The binder covers two kinds of surface on its target, a phage tail protein: a patch of strands and loops with several aromatic side chains, and one face of a long helix. The binder itself is an 86-residue minibinder with four helices.

Target sequence: MFKQVFLYDGTPYLAFRSEDGEYDYPDDEWTETPPPEGIYSPFYFNGNEWIGATHEEWLESSSEDEEPQPPSQSILQMAQTQMQVAESAYQLRDTQKKLASTMLDNAEKDKKIKKLEQQQAQVLLELAEIKGGE

Starting binder sequence: SGSFSPSMLAISQRQVRAVGEAALRPDGPEILDEIIAVLGRTRAANREQEAFVLLLRAHAINLRIADSDEERRRITREQLDFLARQ

A model of the two together, with the target as the first chain:
């Protein structure tokens, strides 16, 4: 259905397959090789391998990056909110389905009880006929 | 080299459209789960990718609780419109 590739700056890209079987790869240079563990931003693919910072170099540069950009932080918060809303809606729907199932089970049990009551009444009627007939 | 940064969600309009088409297939929620799994195999490059993954998870959940194909189309249209604005 799709393949994940990576732009040379590390940005993941999903290449979906068309009906013709061809994958819609990006216009920019890309690789199927994912950035390895153990390298840190900023990293890039040089055409042969991924080049990036060590953990220690990243920690040093991170202390200099004091302020995250508001737009990217804002979008992540909005996504988190949408996820929380979706989870709440799912839980509500699941509870509603369980309630409906319980109500159906109760209705079925009520039918069985009424049927048993009818059978009991019939048995009592038959006993009365036997006794009075002798 | 200047800023070559993609959209805030690191996704092109072609990808947004393809995700929407996939989401509306009969196995749409399962396809979205597969996309989410593939994206999770590597560390997110940025906060925009993290947001995209969360939006996909929300989308898959909402498709599963929808009662009709009309509702699933509405949910997907709203998600695509949101992504396009970002």
């Amino acid at each position: 259905m799709f393949k994940q590739v990576f732009l040379y700056d590390g940005t993941p890209y999903l290449a979906f397959r068309s009906e013709d079987g061809e994958y819609d790869y990006p216009d920019d240079e890309w690789t199927e090789t994912p950035p390895p563990e153990g390298i840190y931003s900023p990293f890039y693919f040089n055409g042969n391998e991924w080049i990036g910072a060590t953990h220690e170099e990243w920690l040093e540069s991170s202390s200099e990056d004091e302020e995250p950009q508001p737009p990217s932080q804002s979008i992540l918060q909005m996504a988190q909110t949408q996820m929380q809303v979706a989870e709440s809606a799912y839980q509500l729907r699941d509870t509603q389905k369980k309630l409906a199932s319980t109500m159906l089970d109760n209705a079925e049990k009520d039918k069985k009880i009424k049927k048993l009551e009818q059978q009991q009444a019939q048995v009592l009627l038959e006993l009365a006929e036997i006794k009075g007939g002798e | 080299s200047g800023s070559f940064s993609p959209s805030m969600l690191a996704i092109s309009q072609r990808q947004v459209r393809a995700v929407g088409e996939a989401a509306l297939r009969p196995d749409g929620p399962e396809i979205l789960d597969e996309i989410i799994a593939v994206l999770g195999r590597t560390r997110a490059a940025n906060r925009e990718q993290e947001a995209f993954v969360l939006l996909l998870r929300a989308h898959a959940i909402n498709l599963r609780i929808a009662d009709s194909d009309e509702e699933r189309r509405r949910i997907t249209r709203e998600q695509l419109d949101f992504l396009a604005r970002q």

At the outset, binder helices 1 and 2 lie over target Phe2, Tyr13 and Phe16, while helix 3 follows the target helix from Ser72 to Arg93. Residues belong to the binder unless marked as the target's. Each design applies its swaps to the incumbent, the best design so far, and is compared with it. All structures and outcomes here come from prediction, and none reflects a measurement.

## Design 1: positions 4 and 34

With Phe4Lys and Glu34Met, the design scores level with the starting binder, which remains the incumbent. Loop position 4 makes no lasting contact with either side chain. On helix 2, methionine rests against target Phe2 as glutamate did, suggesting that this contact needs no negative charge.

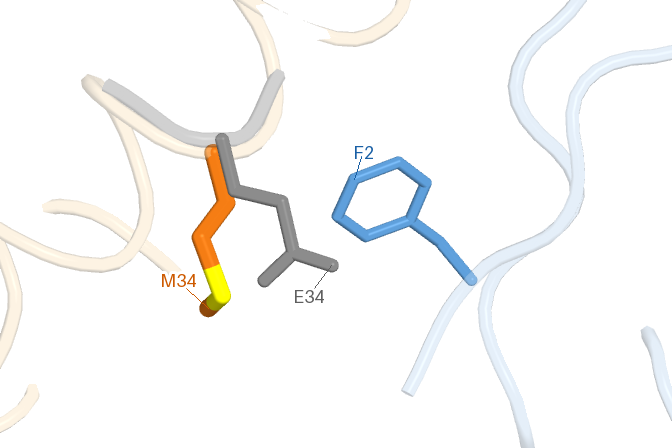
Glu34Met beside target Phe2, with the old side chain in gray, the new one in orange and target residues in blue. Throughout, dashed lines are the polar contacts of just the one model drawn; a bond that most other predictions lack is treated as absent in the text.

## Design 2: positions 14 and 34

Pairing Arg14Lys with Glu34Met leaves the score essentially unchanged. Arg14, on helix 1, forms salt bridges with target Asp24 and Asp27 and hydrogen bonds to target Tyr13 and the Tyr25 backbone. Lysine keeps only the packing against target Asp24, while Met34 again meets target Phe2. The polar network appears dispensable, although a new hydrogen bond from Glu48 to target Ser72 may compensate.

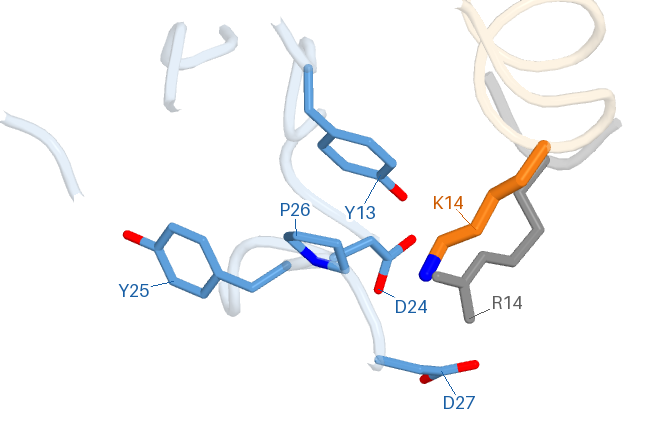
Arg14Lys with target Tyr13, Asp24, Tyr25 and Asp27.

## Design 3: positions 4, 22 and 54

The calculation is indifferent to Phe4Trp, Ala22Met and Leu54Met together. Met22 reaches from helix 1 to target Met1 and Phe16, which alanine only grazed. On helix 3, Met54 adds target Leu76 and Met83 to leucine's partners, target Ala79 and Gln80. However, Ala58 and Ile61 lose target Met83, perhaps cancelling the gains. Trp4 finds no steady partner.

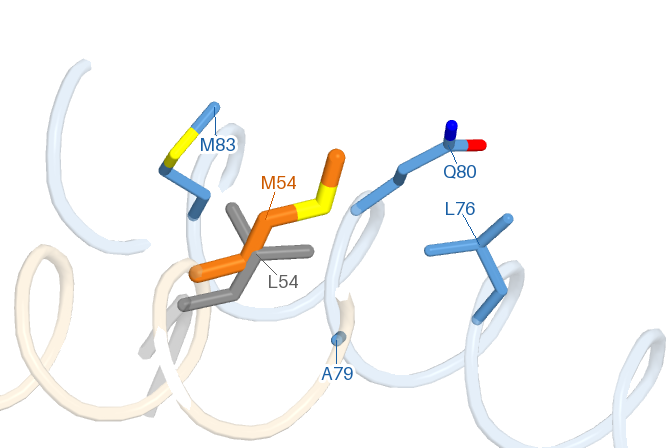
Leu54Met with target Leu76, Ala79, Gln80 and Met83.

## Design 4: positions 39, 48 and 51

Leu39Ile, Glu48Tyr and Ala51Lys give a design that scores far below the incumbent. It cannot be placed reliably on the target, so only the old contacts offer clues. Leu39 on helix 2 skims target Gln4 and Leu14. On helix 3, Glu48 meets target Ser72, and Ala51 nestles against target Ile75 and Leu76. A long, charged lysine in that nonpolar spot is a plausible cause, though it is not tested alone.

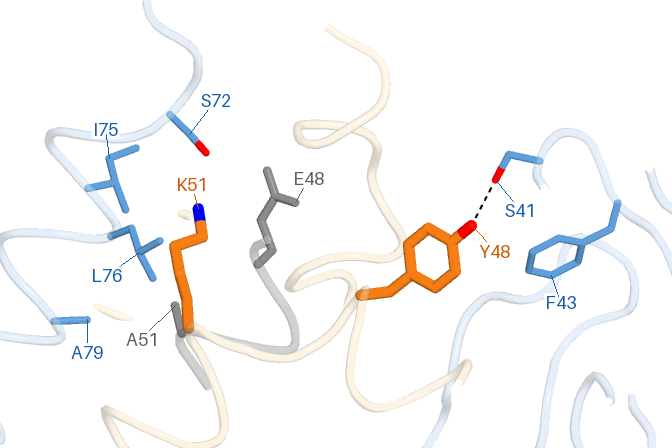
Ala51Lys and Glu48Tyr near target Ser72, Ile75, Leu76 and Ala79.

## Design 5: positions 50 and 61

After Glu50Asp and Ile61Thr, both on helix 3, the modelled interface deteriorates. Either acid at position 50 merely brushes target Leu76. Ile61 spans target Met83, Ala86 and Tyr90, whereas the smaller, more polar threonine retains only target Ala86. Lost nonpolar coverage probably outweighs gains elsewhere, including a hydrogen bond from Gln79 to target Gln82.

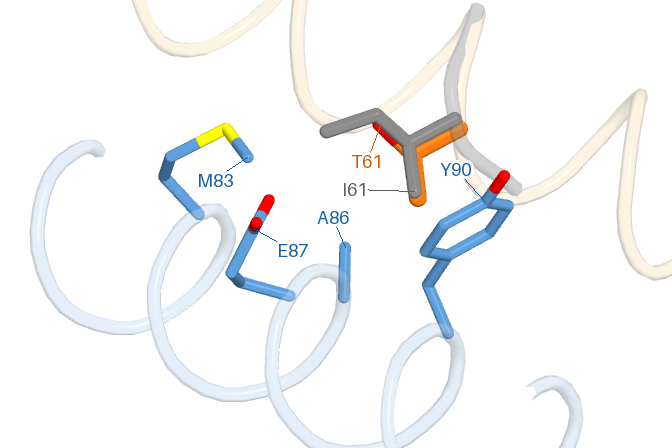
Ile61Thr with target Met83, Ala86, Glu87 and Tyr90.

## Design 6: positions 9, 43 and 54

The combination of Leu9Phe, Arg43Glu and Leu54Ile is computed to be neutral. Phe9 preserves helix 1's contact with target Ile75, and Ile54 keeps target Ala79 and Gln80 while adding Met83. Both sites seem to accept another hydrophobic shape. Loop residue Glu43 comes near the like-charged target Glu37, but any repulsion is not evident in the net result.

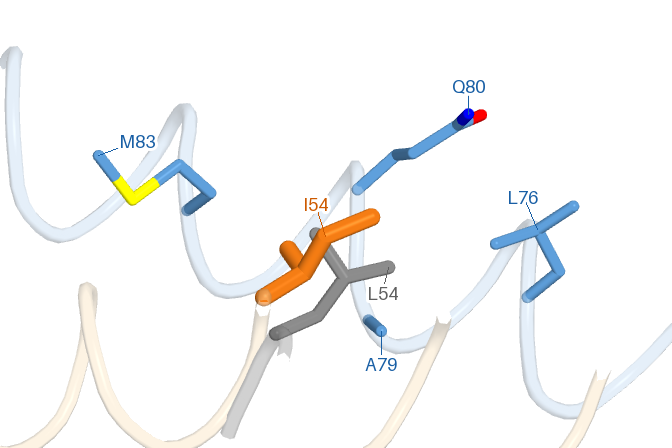
Leu54Ile with target Leu76, Ala79, Gln80 and Met83.

## Design 7: positions 57 and 58

Arg57Lys and Ala58Ser, neighbours on helix 3, together score about the same as the incumbent. Both positions stay against target Met83, and the serine also hydrogen bonds to the backbone of target Gln82. An added hydrogen bond need not help, since a polar group entering an interface gives up bonds to water.

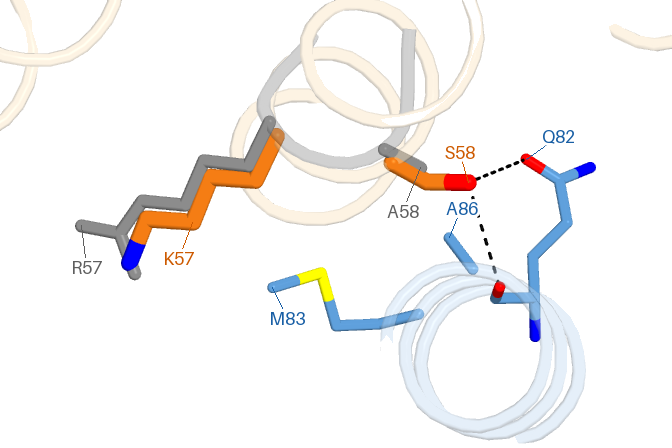
Ala58Ser and Arg57Lys with target Gln82, Met83 and Ala86.

## Design 8: positions 9 and 51

Leu9Gly with Ala51Val is disfavored by the calculation. Glycine gives up leucine's contact with target Ile75 and may also weaken helix 1. Valine still meets target Ile75 and Leu76, but its branched side chain could hold helix 3 less snugly. Elsewhere, Ile61 loses target Met83 and Phe82 loses target Ile75. Either swap could be responsible.

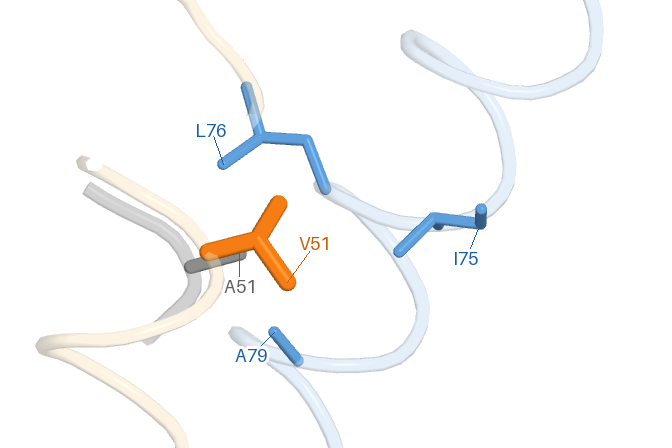
Ala51Val with target Ile75, Leu76 and Ala79.

## Design 9: positions 6 and 35

Introducing Pro6Ser and Ile35Met makes no appreciable difference to the score. Ser6, on helix 1, comes just within reach of target Asp9, where proline had no steady partner. On helix 2, Met35 keeps target Phe2 and Phe16 and adds Leu14, while Val19 loses target Phe16. The hydrophobic packing seems simply to be redistributed.

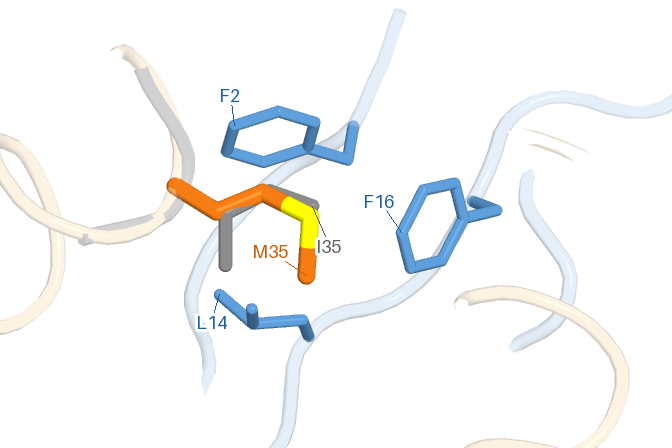
Ile35Met with target Phe2, Leu14 and Phe16.

## Design 10: positions 25 and 39

A design carrying Arg25Glu and Leu39Phe is neither favored nor disfavored. Loop position 25 loses a glancing contact with target Met1, and the larger Phe39 settles against target Leu14. Gln15 gains a hydrogen bond to the backbone of that leucine, but Arg14 loses its salt bridge to target Asp27. There appears to be room for a ring at position 39.

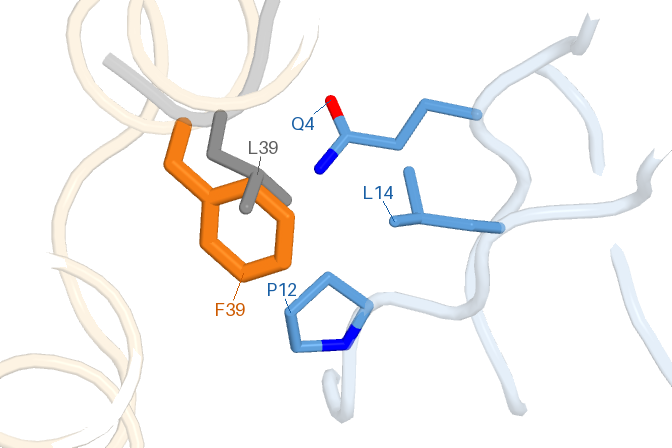
Leu39Phe with target Gln4, Pro12 and Leu14.

## Design 11: positions 14 and 54

Together, Arg14Gly and Leu54Phe are computed to be unfavorable. Glycine removes the arginine's contacts with target Tyr13, Asp24, Tyr25 and Asp27. Lysine gave up most of these without net cost, so any harm here may come from lost packing, charge or helix stability. Phe54 reaches the same target residues as Met54 did, but its rigid ring might disturb its neighbours: Ile61 loses target Met83, and Phe82 loses target Ile75.

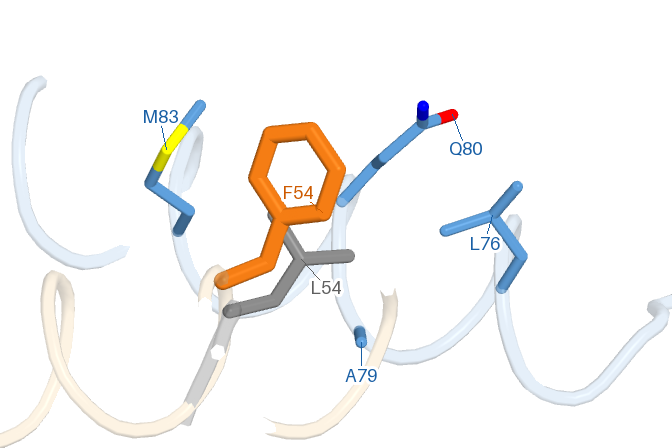
Leu54Phe with target Leu76, Ala79, Gln80 and Met83.

## Design 12: positions 4, 22 and 48

With Phe4Ser, Ala22Val and Glu48Asp, the modelled interface improves, and all three swaps pass into a new incumbent. Val22 lies against target Met1 and Phe16, which alanine scarcely reached. Ser4 has no lasting contact, and the shorter Asp48 lets go of target Ser72. Meanwhile Met8 gains target Ile75, Arg25 gains target Met1, and Gln15 hydrogen bonds to the target Leu14 backbone. Helix 1 may be better seated, but methionine at position 22 reached the same partners in a neutral design, so valine cannot be credited alone.

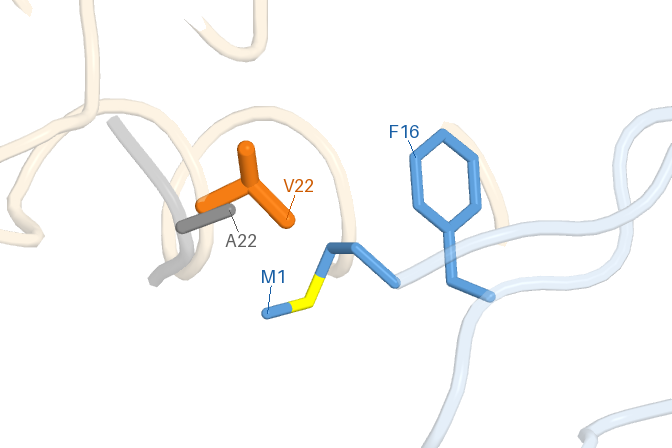
Ala22Val with target Met1 and Phe16.

## Design 13: positions 19, 35 and 51

Val19Leu, Ile35Val and Ala51Tyr jointly score below the new incumbent. Leu19 keeps its helix 1 contact with target Phe16, but the shortened Val35 loses that ring and holds only target Phe2. Tyr51 stays on target Ile75 while trading target Leu76 for Ala79. Glu50, Leu55 and Ile61 also lose contacts along the target helix, suggesting that the bulky tyrosine props helix 3 away.

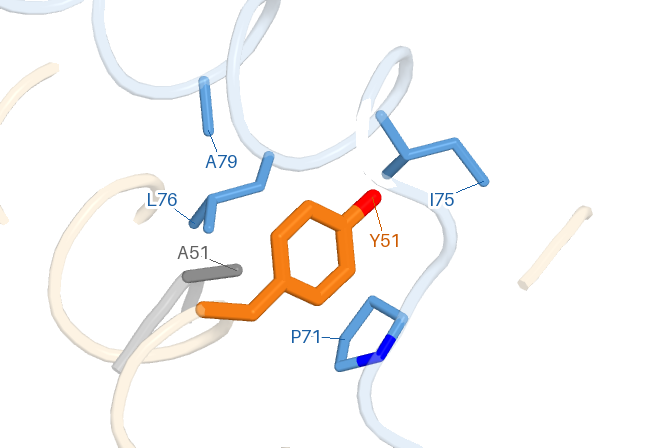
Ala51Tyr with target Pro71, Ile75, Leu76 and Ala79.

## Design 14: positions 39, 50 and 54

The set Leu39Tyr, Glu50Asp and Leu54Asp is disfavored by the calculation, and the binder shifts on the target. Tyr39 maintains the contact with target Leu14, but Asp50 largely withdraws from target Leu76. Asp54 loses target Gln80 and puts a charge beside the nonpolar target Ala79 and Met83. Stripping water from that carboxylate is a likely cost, although the other swaps may contribute.

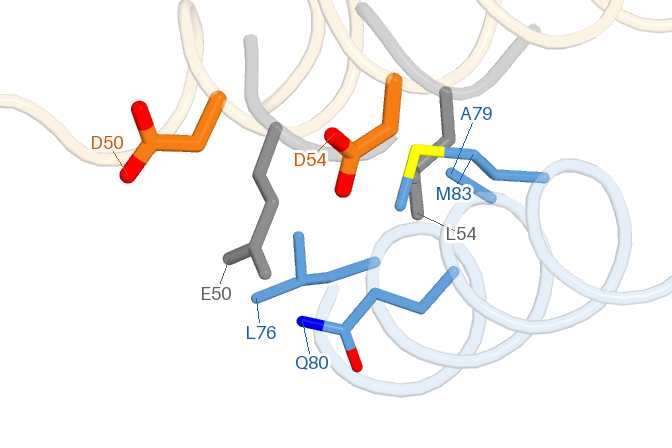
Leu54Asp and Glu50Asp with target Leu76, Ala79, Gln80 and Met83.

## Design 15: positions 15 and 67

Gln15Leu and Asp67Glu produce a design that scores far above the incumbent and replaces it. On helix 1, Leu15 keeps target Tyr13 and exchanges glutamine's hydrogen bond to the target Leu14 backbone for packing against that residue. Ile11 and Arg14 now also press against target Tyr13, and Met8 moves from target Ile75 to Thr11, although Arg14 loses its bonds to target Tyr25 and Asp27. Loop position 67 merely drops a faint contact with target Arg93. A nonpolar cluster around target Tyr13 is therefore the likelier explanation, though neither swap is isolated.

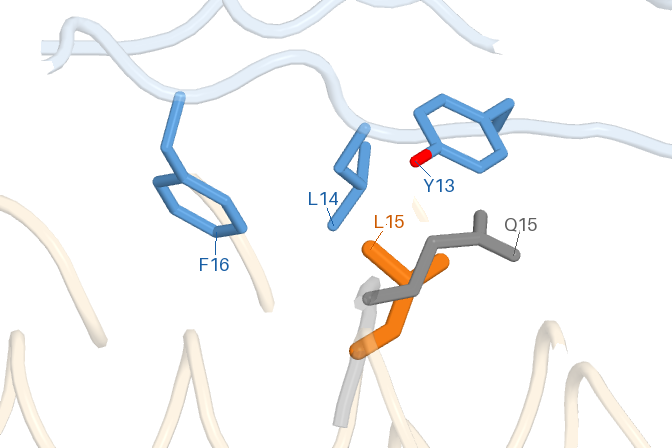
Gln15Leu with target Tyr13, Leu14 and Phe16.

## Design 16: positions 35, 51 and 65

When Ile35Thr, Ala51Asn and Ile65Lys are combined, the modelled interface deteriorates sharply, leaving no trustworthy arrangement of the complex. In the incumbent, Ile35 covers target Phe2, Leu14 and Phe16, and Ala51 fits against target Ile75 and Leu76. Ile65, late in helix 3, lies along target Ala89, Tyr90 and Arg93. Each swap makes a nonpolar contact residue polar, which probably undermines both target surfaces at once.

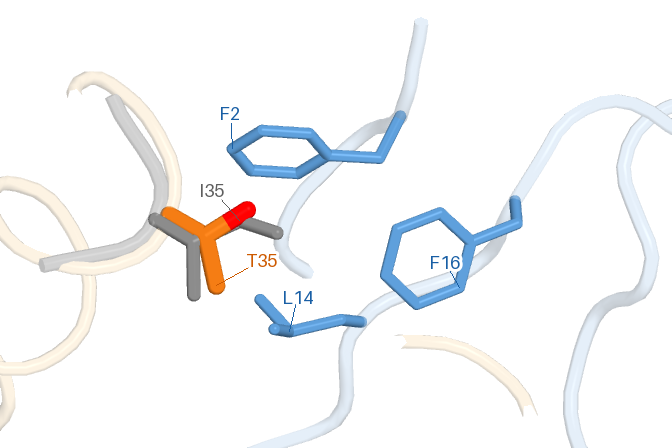
Ile35Thr, laid onto the earlier design's pose, with target Phe2, Leu14 and Phe16.

## Design 17: positions 13, 48 and 49

Gln13Glu, Asp48Glu and Gln49Asn are together computed to be strongly unfavorable, and the binder's placement becomes uncertain. In the incumbent, Gln13 on helix 1 has no steady partner, and Asp48 hydrogen bonds to target Ser72. Gln49, on helix 3, lies against target Gly10 and Thr11, hydrogen bonding to the latter and to the target Asp9 backbone. Asparagine may be too short to make these bonds. Glu48 seems a less likely cause, since the starting binder accommodates it.

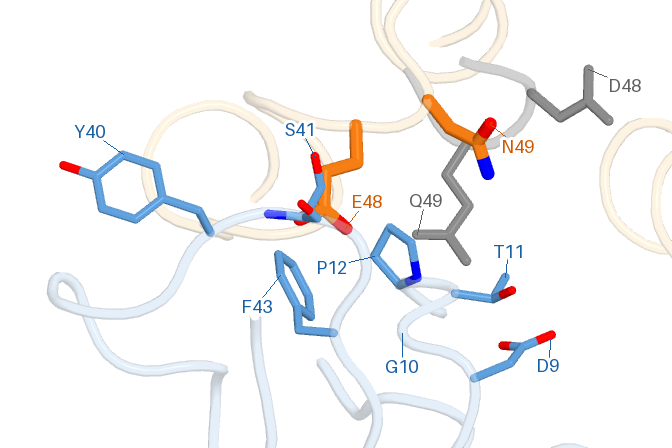
Gln49Asn and Asp48Glu near target Asp9, Gly10, Thr11 and Pro12.

## The final design and the target's preferences

Design 15 is the best overall, scoring far above the start with a confidently predicted interface. It carries Phe4Ser, Gln15Leu, Ala22Val, Glu48Asp and Asp67Glu.

Final binder sequence: SGSSSPSMLAISQRLVRAVGEVALRPDGPEILDEIIAVLGRTRAANRDQEAFVLLLRAHAINLRIAESDEERRRITREQLDFLARQ

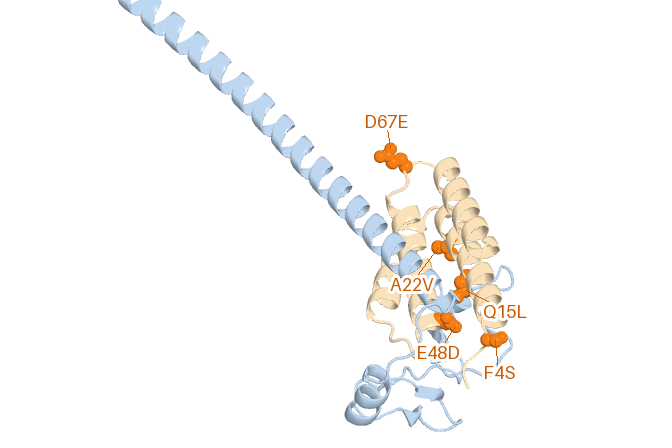
The whole final complex, with the target in pale blue, the binder in pale orange and side chains that differ from the start as orange spheres.

Over the target's strands, the predictions favor aliphatic side chains: Leu15 against target Tyr13 and Leu14, Ala18, Val19 and Val22 around target Phe16, and Ile35 and Val38 on target Phe2. Methionine appears acceptable at position 35, as does lysine at position 14.

Along the target's helix, they favor a small Ala51 against target Ile75 and Leu76, followed by leucine, isoleucine or methionine at position 54, and hydrophobic Ile61 and Ile65 around target Tyr90. Polar side chains suit the start of helix 3, where Asp48 and Gln49 reach hydrogen-bonding partners.

The predictions argue against enlarging Ala51, since every design that does so scores lower. They also discourage glycine at positions 9 and 14, shorter side chains at 35, 49, 50 and 61, and charge at 54 and 65. Because the swaps always come in groups, these preferences are inferences, but together they favor a close nonpolar fit to both surfaces, with polar groups placed where the target offers partners.